The target was phosphoglycerate mutase from Cyanophyceae: MGQTVWIARHGIRLDFVNPAWLKTAERFYDSPLSVDGFKQAQALGRYLKGKEVVHIFCSPFLRTVQTAHCIAEILDLQVKVESGLSEFLFPLWLPPGAEEFSIEKLAVLFPRIDQKYTSFVRAKYPEITLQQIRERAGNTADNLVKHFSETILIVGHEASVVGAVQGLVNQVPSLNASKLCCLFKVVQSDLEWNLENHDYTPNPEGDSSHLPLTYYRNHLKRRLQTIWD

The starting design was a 123-residue nanobody: DVQLVESGGGLVQPGGSLRLSCAASGFTLSDYDMGWFRQAPGKEREFIGAIAWFSDFIFYAISEKGRFTISRDNSKNTLYLQMNSLRPEDTAVYYCAKDNATPDSDVPGFAYWGQGTLVTVSS

Structure prediction before any mutation:
Amino acid sequence: MGQTVWIARHGIRLDFVNPAWLKTAERFYDSPLSVDGFKQAQALGRYLKGKEVVHIFCSPFLRTVQTAHCIAEILDLQVKVESGLSEFLFPLWLPPGAEEFSIEKLAVLFPRIDQKYTSFVRAKYPEITLQQIRERAGNTADNLVKHFSETILIVGHEASVVGAVQGLVNQVPSLNASKLCCLFKVVQSDLEWNLENHDYTPNPEGDSSHLPLTYYRNHLKRRLQTIWD
Amino acid sequence: DVQLVESGGGLVQPGGSLRLSCAASGFTLSDYDMGWFRQAPGKEREFIGAIAWFSDFIFYAISEKGRFTISRDNSKNTLYLQMNSLRPEDTAVYYCAKDNATPDSDVPGFAYWGQGTLVTVSS
């Protein structure tokens, strides 16, 4: 009986649905979940109940910790924060230091964090190409399955989710991880990893609208200017 | 329709200088992050640097620090790459690229590419 690995992108970001949040946020690149993002995480937790998940790993970014913690509450599990699952550390979108985190400070806010867990892979600023983040996330996923034989959940970002799948599954065609809180299932059989045909994405009621691109970018522009002035 | 046309490539001696241009049409250049890449024969495409869509902030790859300068002229909708102190290892096809930022993606990506302009550095 082979291992199952569940791989999910975080839920809907607050800054995507309320860009005004960007005006005052100190860490504007580290958006929390929106209300609907929390509903997505809860729905994902209910879906995963009974799927025998034993360990939950997430990126250190707030939106991924929140997603993983919501799921952990439903599954009665701890959360292991793993630097190797971090967001793409691209300098035109994230400043130096965006990859830094304090497990102690996170654990004050998120009681289910396993403070004894130490990351296998350190994300290092900067990253320039998608290949760099995908290789980092793939190496991370490979390390996780080598050290944990039970069913696991990985919670990451669009590029780190793709990278994690690609690091386990050979000859994966293009993946679409653009849906928020999308979920992939990877299963090992006869020492070979396979991506199952799985297309679950929780859809929160009443908050699937998209803000105009110009409106979002104008708010982001004002905050990026404060970094680079 | 989005178009990026690079020009200004050619043969130059080591130690020389060259300015590449990237003429953009179908979009306003200053609304997007823009980047320069190059591809030497038999090698993968290499990032040179990028300019932020809203400011004069420019990030350069460490290996190109101090020799290359990215700039833009919004009145001409044109991106530039000034290359100084050229070396034979700078021989490559040079590409400009436009970012494809969307509100639903947390992955920046240079999705639109020009056809490139060849730079040859040889004595």

Every structure and effect reported here came from computational prediction, not measurement. Residues are numbered sequentially along each chain, not by an antibody scheme.

The binder's CDR2 aromatics lay against target Pro91, Leu92 and Ile128 and the largely helical stretch from Arg217 to Trp228. CDR3 covered target Phe88, Phe90 and Trp93, and its Asp106 formed a salt bridge with target Arg9. Each variant was built on and compared with the reference, the best design so far.

## Variant 1

Binder phenylalanine 59, which rested on target Pro91 and Ile128, was changed to serine. In the prediction, this variant seemed to bind less strongly than the reference. No reliable pose emerged, but a small polar side chain probably could not cover that nonpolar patch.

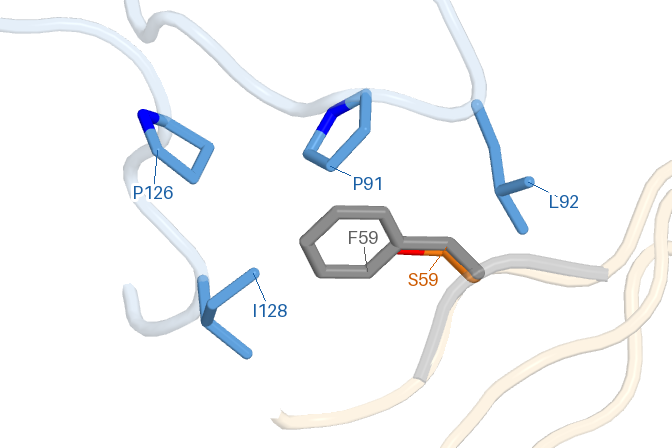
Phenylalanine 59 (gray) to serine (orange), overlaid on the reference pose, with target residues including Pro91 and Ile128 in blue. Each close-up shows one of several predicted models, with close polar atoms joined by dashes; a bond that most other predictions lack is treated as absent in the text.

## Variant 2

The binder substitutions were alanine 52 to serine and aspartate 106 to glutamate. Ala52 had grazed target Leu92, while Asp106 had paired with target Arg9 near the acidic Glu87 and Glu158. Computed binding was judged worse than the reference's. The pose was uncertain, and either larger side chain might have fitted poorly.

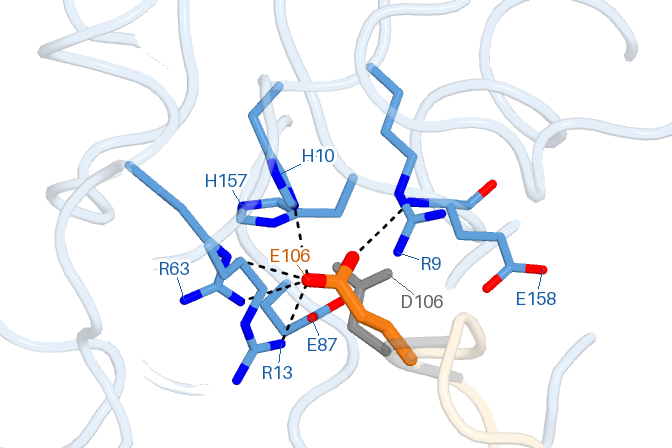
Aspartate 106 to glutamate, with target Arg9, Glu87 and Glu158.

## Variant 3

Binder alanine 52 went to methionine, and phenylalanine 57 to leucine. Both had bordered target Leu92, and the ring had also met Trp228. Predicted affinity was reduced. With no dependable pose, this variant alone could not separate the two effects.

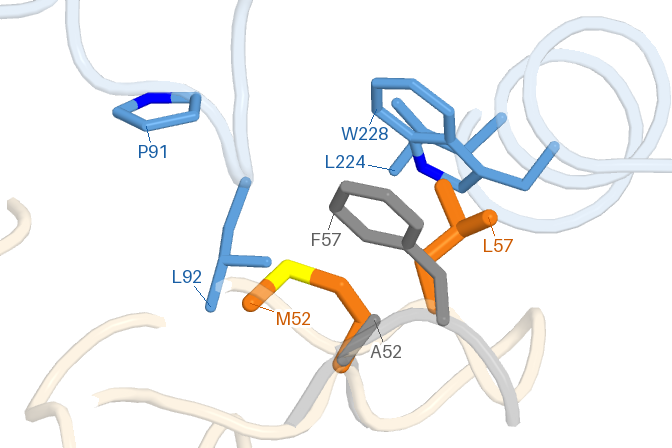
Alanine 52 to methionine and phenylalanine 57 to leucine, overlaid on the reference pose, with target Leu92 and Trp228.

## Variant 4

Binder phenylalanine 57, lying against target Leu92 and Trp228, was changed to glutamine. In modelled binding, this left the nanobody on par with the reference. Gln57 kept only the Trp228 contact, while binder Trp53 picked up target Trp93. An aromatic ring at position 57 appeared dispensable.

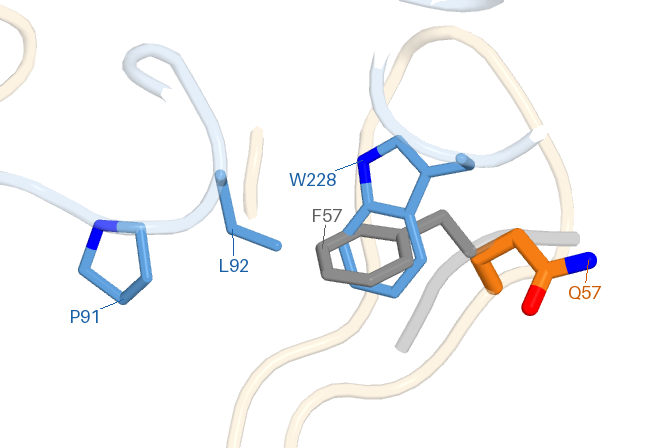
Phenylalanine 57 to glutamine, with target Pro91, Leu92 and Trp228.

## Variant 5

This variant combined binder phenylalanine 59 to leucine with aspartate 104 to methionine. Phe59 had covered target Pro91 and Ile128, and Asp104 had hydrogen-bonded to target His210. It was predicted to bind about as strongly as the reference.

Leu59 retained target Pro91, and Met104 made only glancing contacts. Binder Phe54 gained target Leu92, and binder Val107 gained target Phe88. Unlike serine, leucine may have preserved enough nonpolar surface at position 59, though the substitutions could have offset each other.

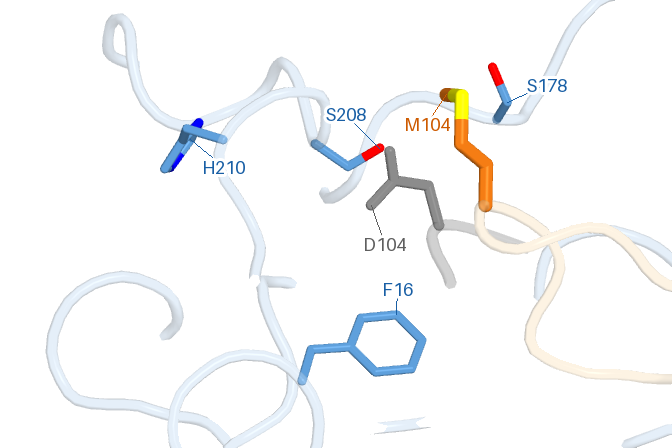
Aspartate 104 to methionine, with target Ser178, Ser208 and His210.

## Variant 6

Binder aspartate 104, the partner of target His210, was changed to glutamine. Against the reference, predicted binding was judged equivalent. Gln104 found no lasting contact, suggesting that the original hydrogen bond brought little net benefit.

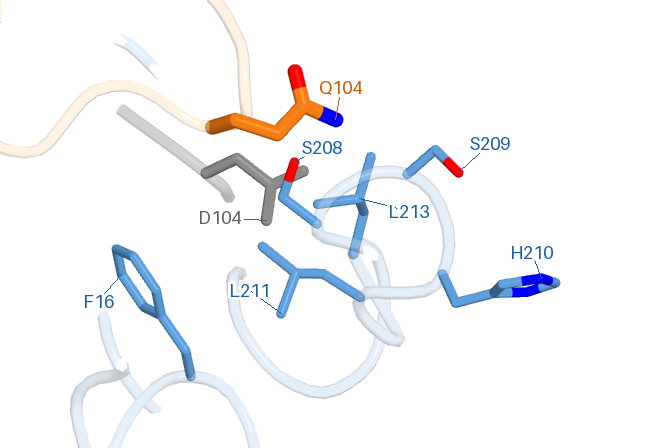
Aspartate 104 to glutamine, with target Ser208, His210 and Leu213.

## Variant 7

Binder alanine 52, in light contact with target Leu92, was changed to methionine on its own. Expected affinity was sharply reduced. The binder could not be placed with confidence, but there was probably too little room for methionine. The milder loss in variant 3 hinted that the smaller Leu57 had eased the crowding.

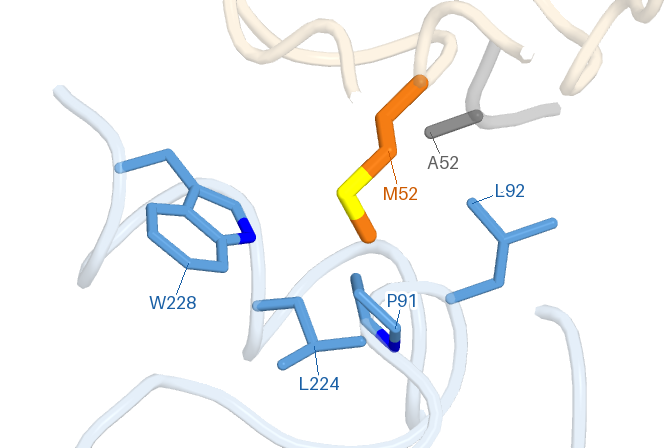
Alanine 52 to methionine, with target Leu92, Leu224 and Trp228.

## Variant 8

Binder aspartate 104 went to histidine, and phenylalanine 110 to asparagine. They had contacted target His210 and Phe90, respectively. Together they made the nanobody far inferior to the reference in predicted binding. No trustworthy pose resulted. Since position 104 had tolerated other residues, losing the ring against Phe90 was the likelier cause, although neither substitution was isolated.

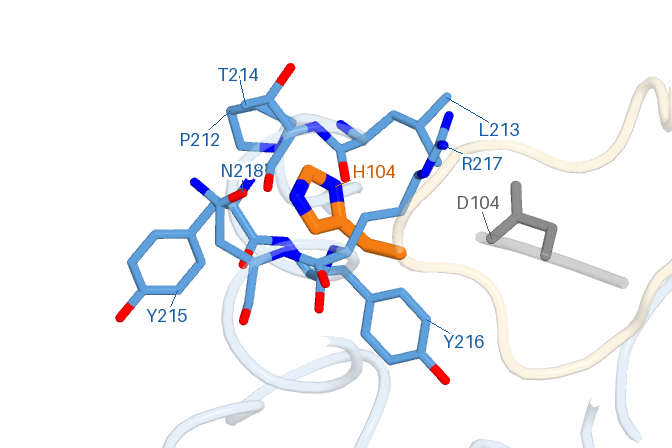
Aspartate 104 to histidine, overlaid on the reference pose, with target Leu213, Tyr216 and Arg217.

## Variant 9

Binder aspartate 104 was changed to glycine, removing the side chain that bonded to target His210. As modelled, the variant seemed to bind more strongly, and it became the reference.

Gly104 only brushed target Leu213, but binder Asp33, Phe37 and Ala52 gained packing against target Phe90, Thr129 and Leu92, respectively. Glutamine had removed the charge without benefit, so glycine's small size or backbone freedom probably let the binder settle closer.

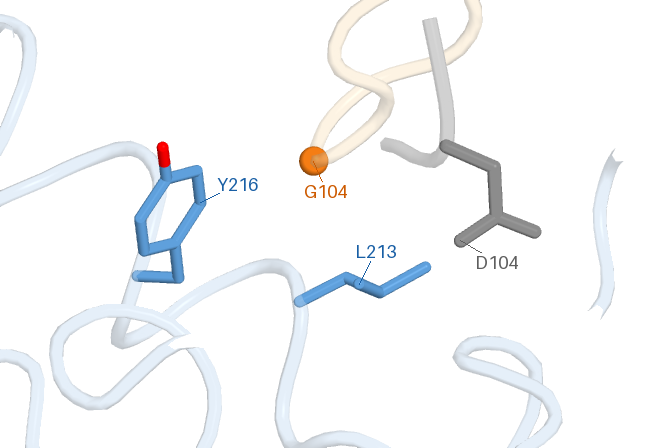
Aspartate 104 to glycine, with the earlier binder overlaid on the new pose beside target Leu213 and Tyr216.

## Variant 10

Binder phenylalanine 54 was changed to histidine. Its ring had lain among target Leu92, Lys221, Leu224, Gln225 and Trp228. Computed binding was judged comparable to that of the Gly104 reference.

His54 kept the backbone hydrogen bond to Gln225 and added a bond to the backbone of Leu92, but stopped packing against either. Binder Asp31 gained a salt bridge with target Arg217, while binder Phe110 lost target Ile128. Polar gains may have balanced the lost packing.

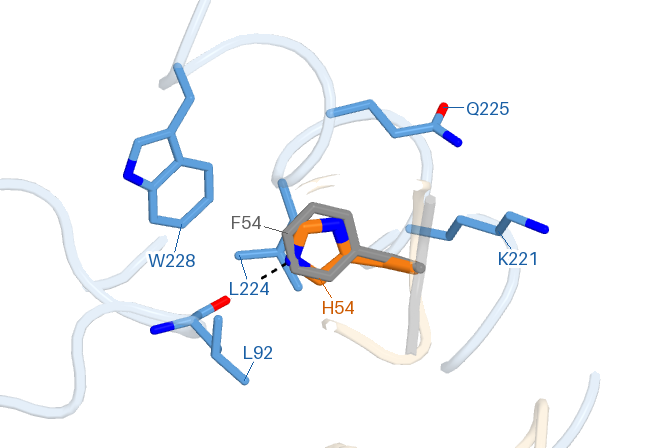
Phenylalanine 54 to histidine, with target Leu92, Lys221 and Gln225.

## Variant 11

Binder proline 103, which just reached target Leu213, was changed to leucine. Predicted affinity fell. Yet Leu103 nestled against target Leu211, Leu213 and Tyr216, and binder Asp106 no longer sat close to the like charge of target Glu158. These contacts did not explain the loss; proline may have helped shape CDR3.

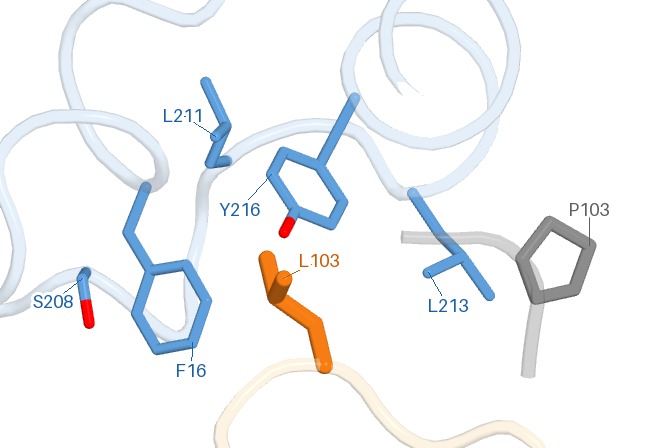
Proline 103 to leucine, with the earlier binder overlaid on the new pose beside target Leu211, Leu213 and Tyr216.

## Variant 12

Binder serine 55 went to tryptophan, and phenylalanine 110 to histidine. Ser55 had skimmed target Gln225 and Asp229, and Phe110 had leaned on target Phe90 and Ile128. For modelled binding, the result was far inferior to the reference. The pose was unresolved. As in variant 8, a more polar residue at 110 accompanied a large loss, but the bulk of Trp55 could also have been responsible.

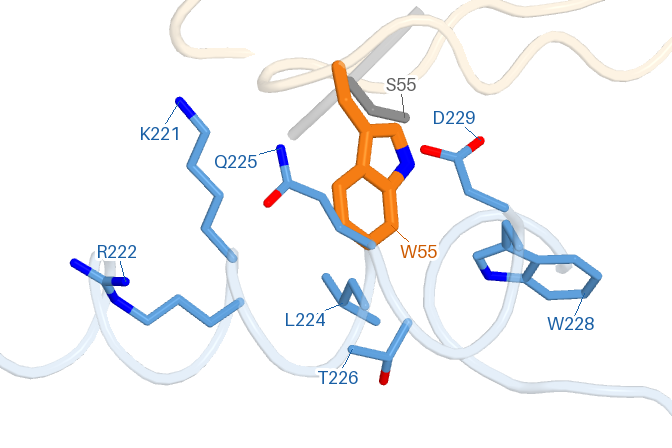
Serine 55 to tryptophan, overlaid on the reference pose, with target Gln225 and Asp229.

## Variant 13

Binder glycine 109, loosely bordered by target Phe88, Phe90, Ile128 and Leu130, was changed to leucine. The variant was predicted to bind less strongly than the reference.

Leu109 pressed against target Phe88, Phe90, Trp93 and Leu130. However, binder Asp33 lost target Phe90, and binder Phe37 lost target Ile128 and Thr129. The added side chain probably acted as a wedge, holding neighboring surfaces apart.

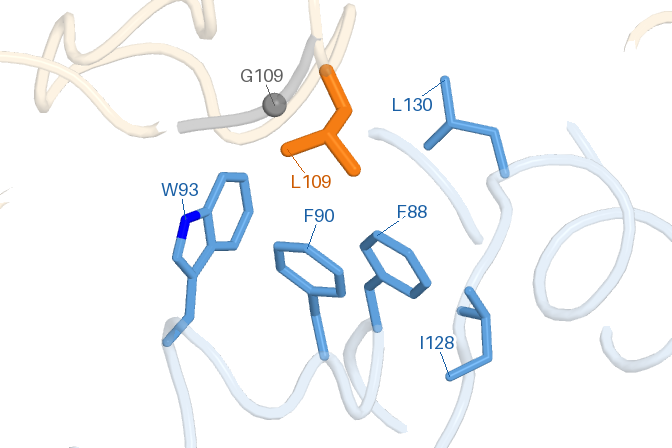
Glycine 109 to leucine, with the earlier binder overlaid on the new pose beside target Phe88, Phe90 and Leu130.

## Variant 14

Binder phenylalanines 54 and 57 were both changed to tyrosine. Each had touched target Leu92 and Trp228, and Phe54 had also met target Lys221, Leu224 and Gln225. Predicted binding was judged better, and both tyrosines joined Gly104 in the reference.

Tyr54 hydrogen-bonded to the backbone of Leu92 and kept its other contacts except Trp228, while Tyr57 packed as before. Tyr54 may have supplied the bond seen with histidine while sacrificing less packing, but neither tyrosine was tested alone.

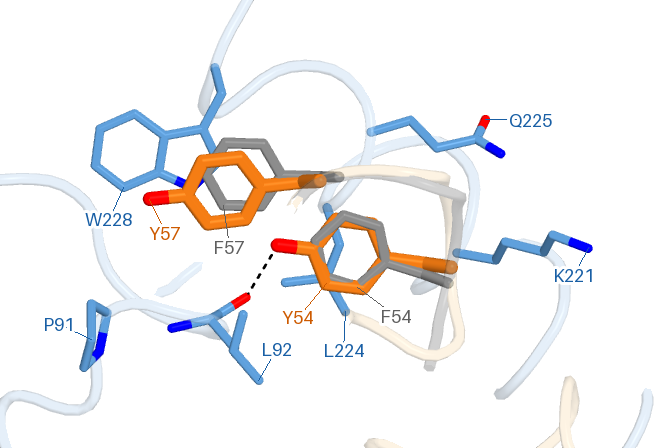
Phenylalanines 54 and 57 to tyrosine, with target Leu92, Gln225 and Trp228.

## Variant 15

Binder alanine 101, which sat against target Trp93, was changed to tryptophan. Computed affinity was greatly improved, and this variant became the reference.

Trp101 reached from target Trp93 to the helical Leu213 and Arg217, likely filling space that alanine had left open. Binder Trp53 gained target Leu220, the binder's Gly104 backbone hydrogen-bonded to target Arg9, and binder Asp106 bonded to the backbone of target Glu158. These gains apparently outweighed the packing lost by binder Val107 and Pro108 against target Glu158 and Phe90, respectively.

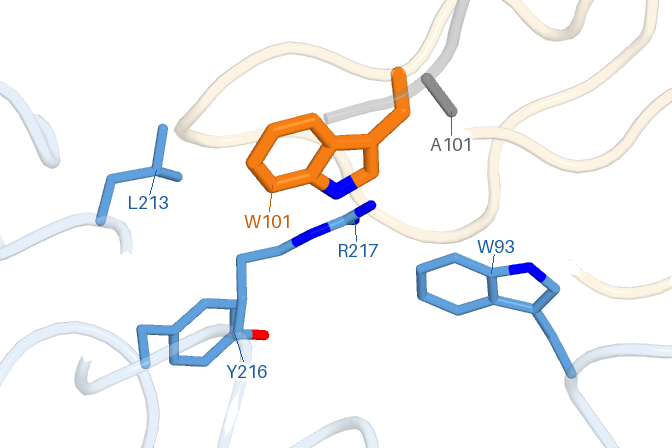
Alanine 101 to tryptophan, with target Trp93, Leu213 and Arg217.

## Variant 16

Binder tryptophan 53, spread across target Arg217, Leu220, Lys221 and Leu224, was changed to glutamine. This made the nanobody far inferior to the reference in expected binding.

Gln53 hydrogen-bonded to Arg217 but lost both leucines. Binder Tyr54 also let go of target Leu92, and binder Asp31 lost its backbone bond to target Arg217. New contacts, including a salt bridge from binder Asp33 to target Lys221, seemingly could not replace a broad ring on the helix.

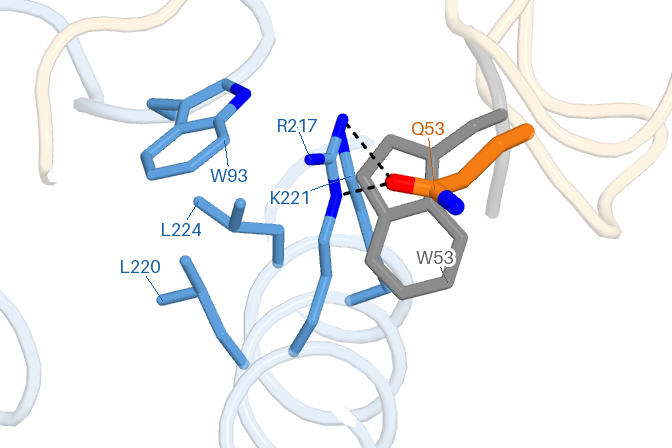
Tryptophan 53 to glutamine, with target Arg217, Leu220 and Leu224.

## What the predictions favored

The best design was variant 15, predicted to bind far better than the start. It carried phenylalanines 54 and 57 to tyrosine, alanine 101 to tryptophan and aspartate 104 to glycine.

Its sequence was: DVQLVESGGGLVQPGGSLRLSCAASGFTLSDYDMGWFRQAPGKEREFIGAIAWYSDYIFYAISEKGRFTISRDNSKNTLYLQMNSLRPEDTAVYYCAKDNWTPGSDVPGFAYWGQGTLVTVSS

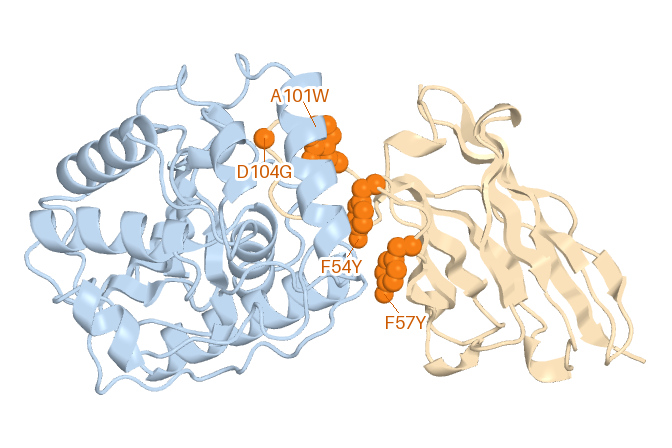
The final complex, with the target pale blue, the binder pale orange and side chains differing from the start as orange spheres.

The predictions favored large aromatics at binder positions 53 and 101, covering the target's helical surface and Trp93. They preferred tyrosines at 54 and 57 as a pair beside target Leu92, although 57 tolerated glutamine. Hydrophobic residues suited binder position 59, against target Pro91, and probably 110, against target Phe90. Binder Asp106 ended up paired with target Arg9 and Arg13, though it was never varied alone.

Close seating appeared to depend on compact binder residues: Ala52, Pro103, Gly104 and Gly109. The predictions argued against bulk at 52, 103 or 109, even where it added local contacts, and against smaller polar replacements at 53, 59 and, less certainly, 110.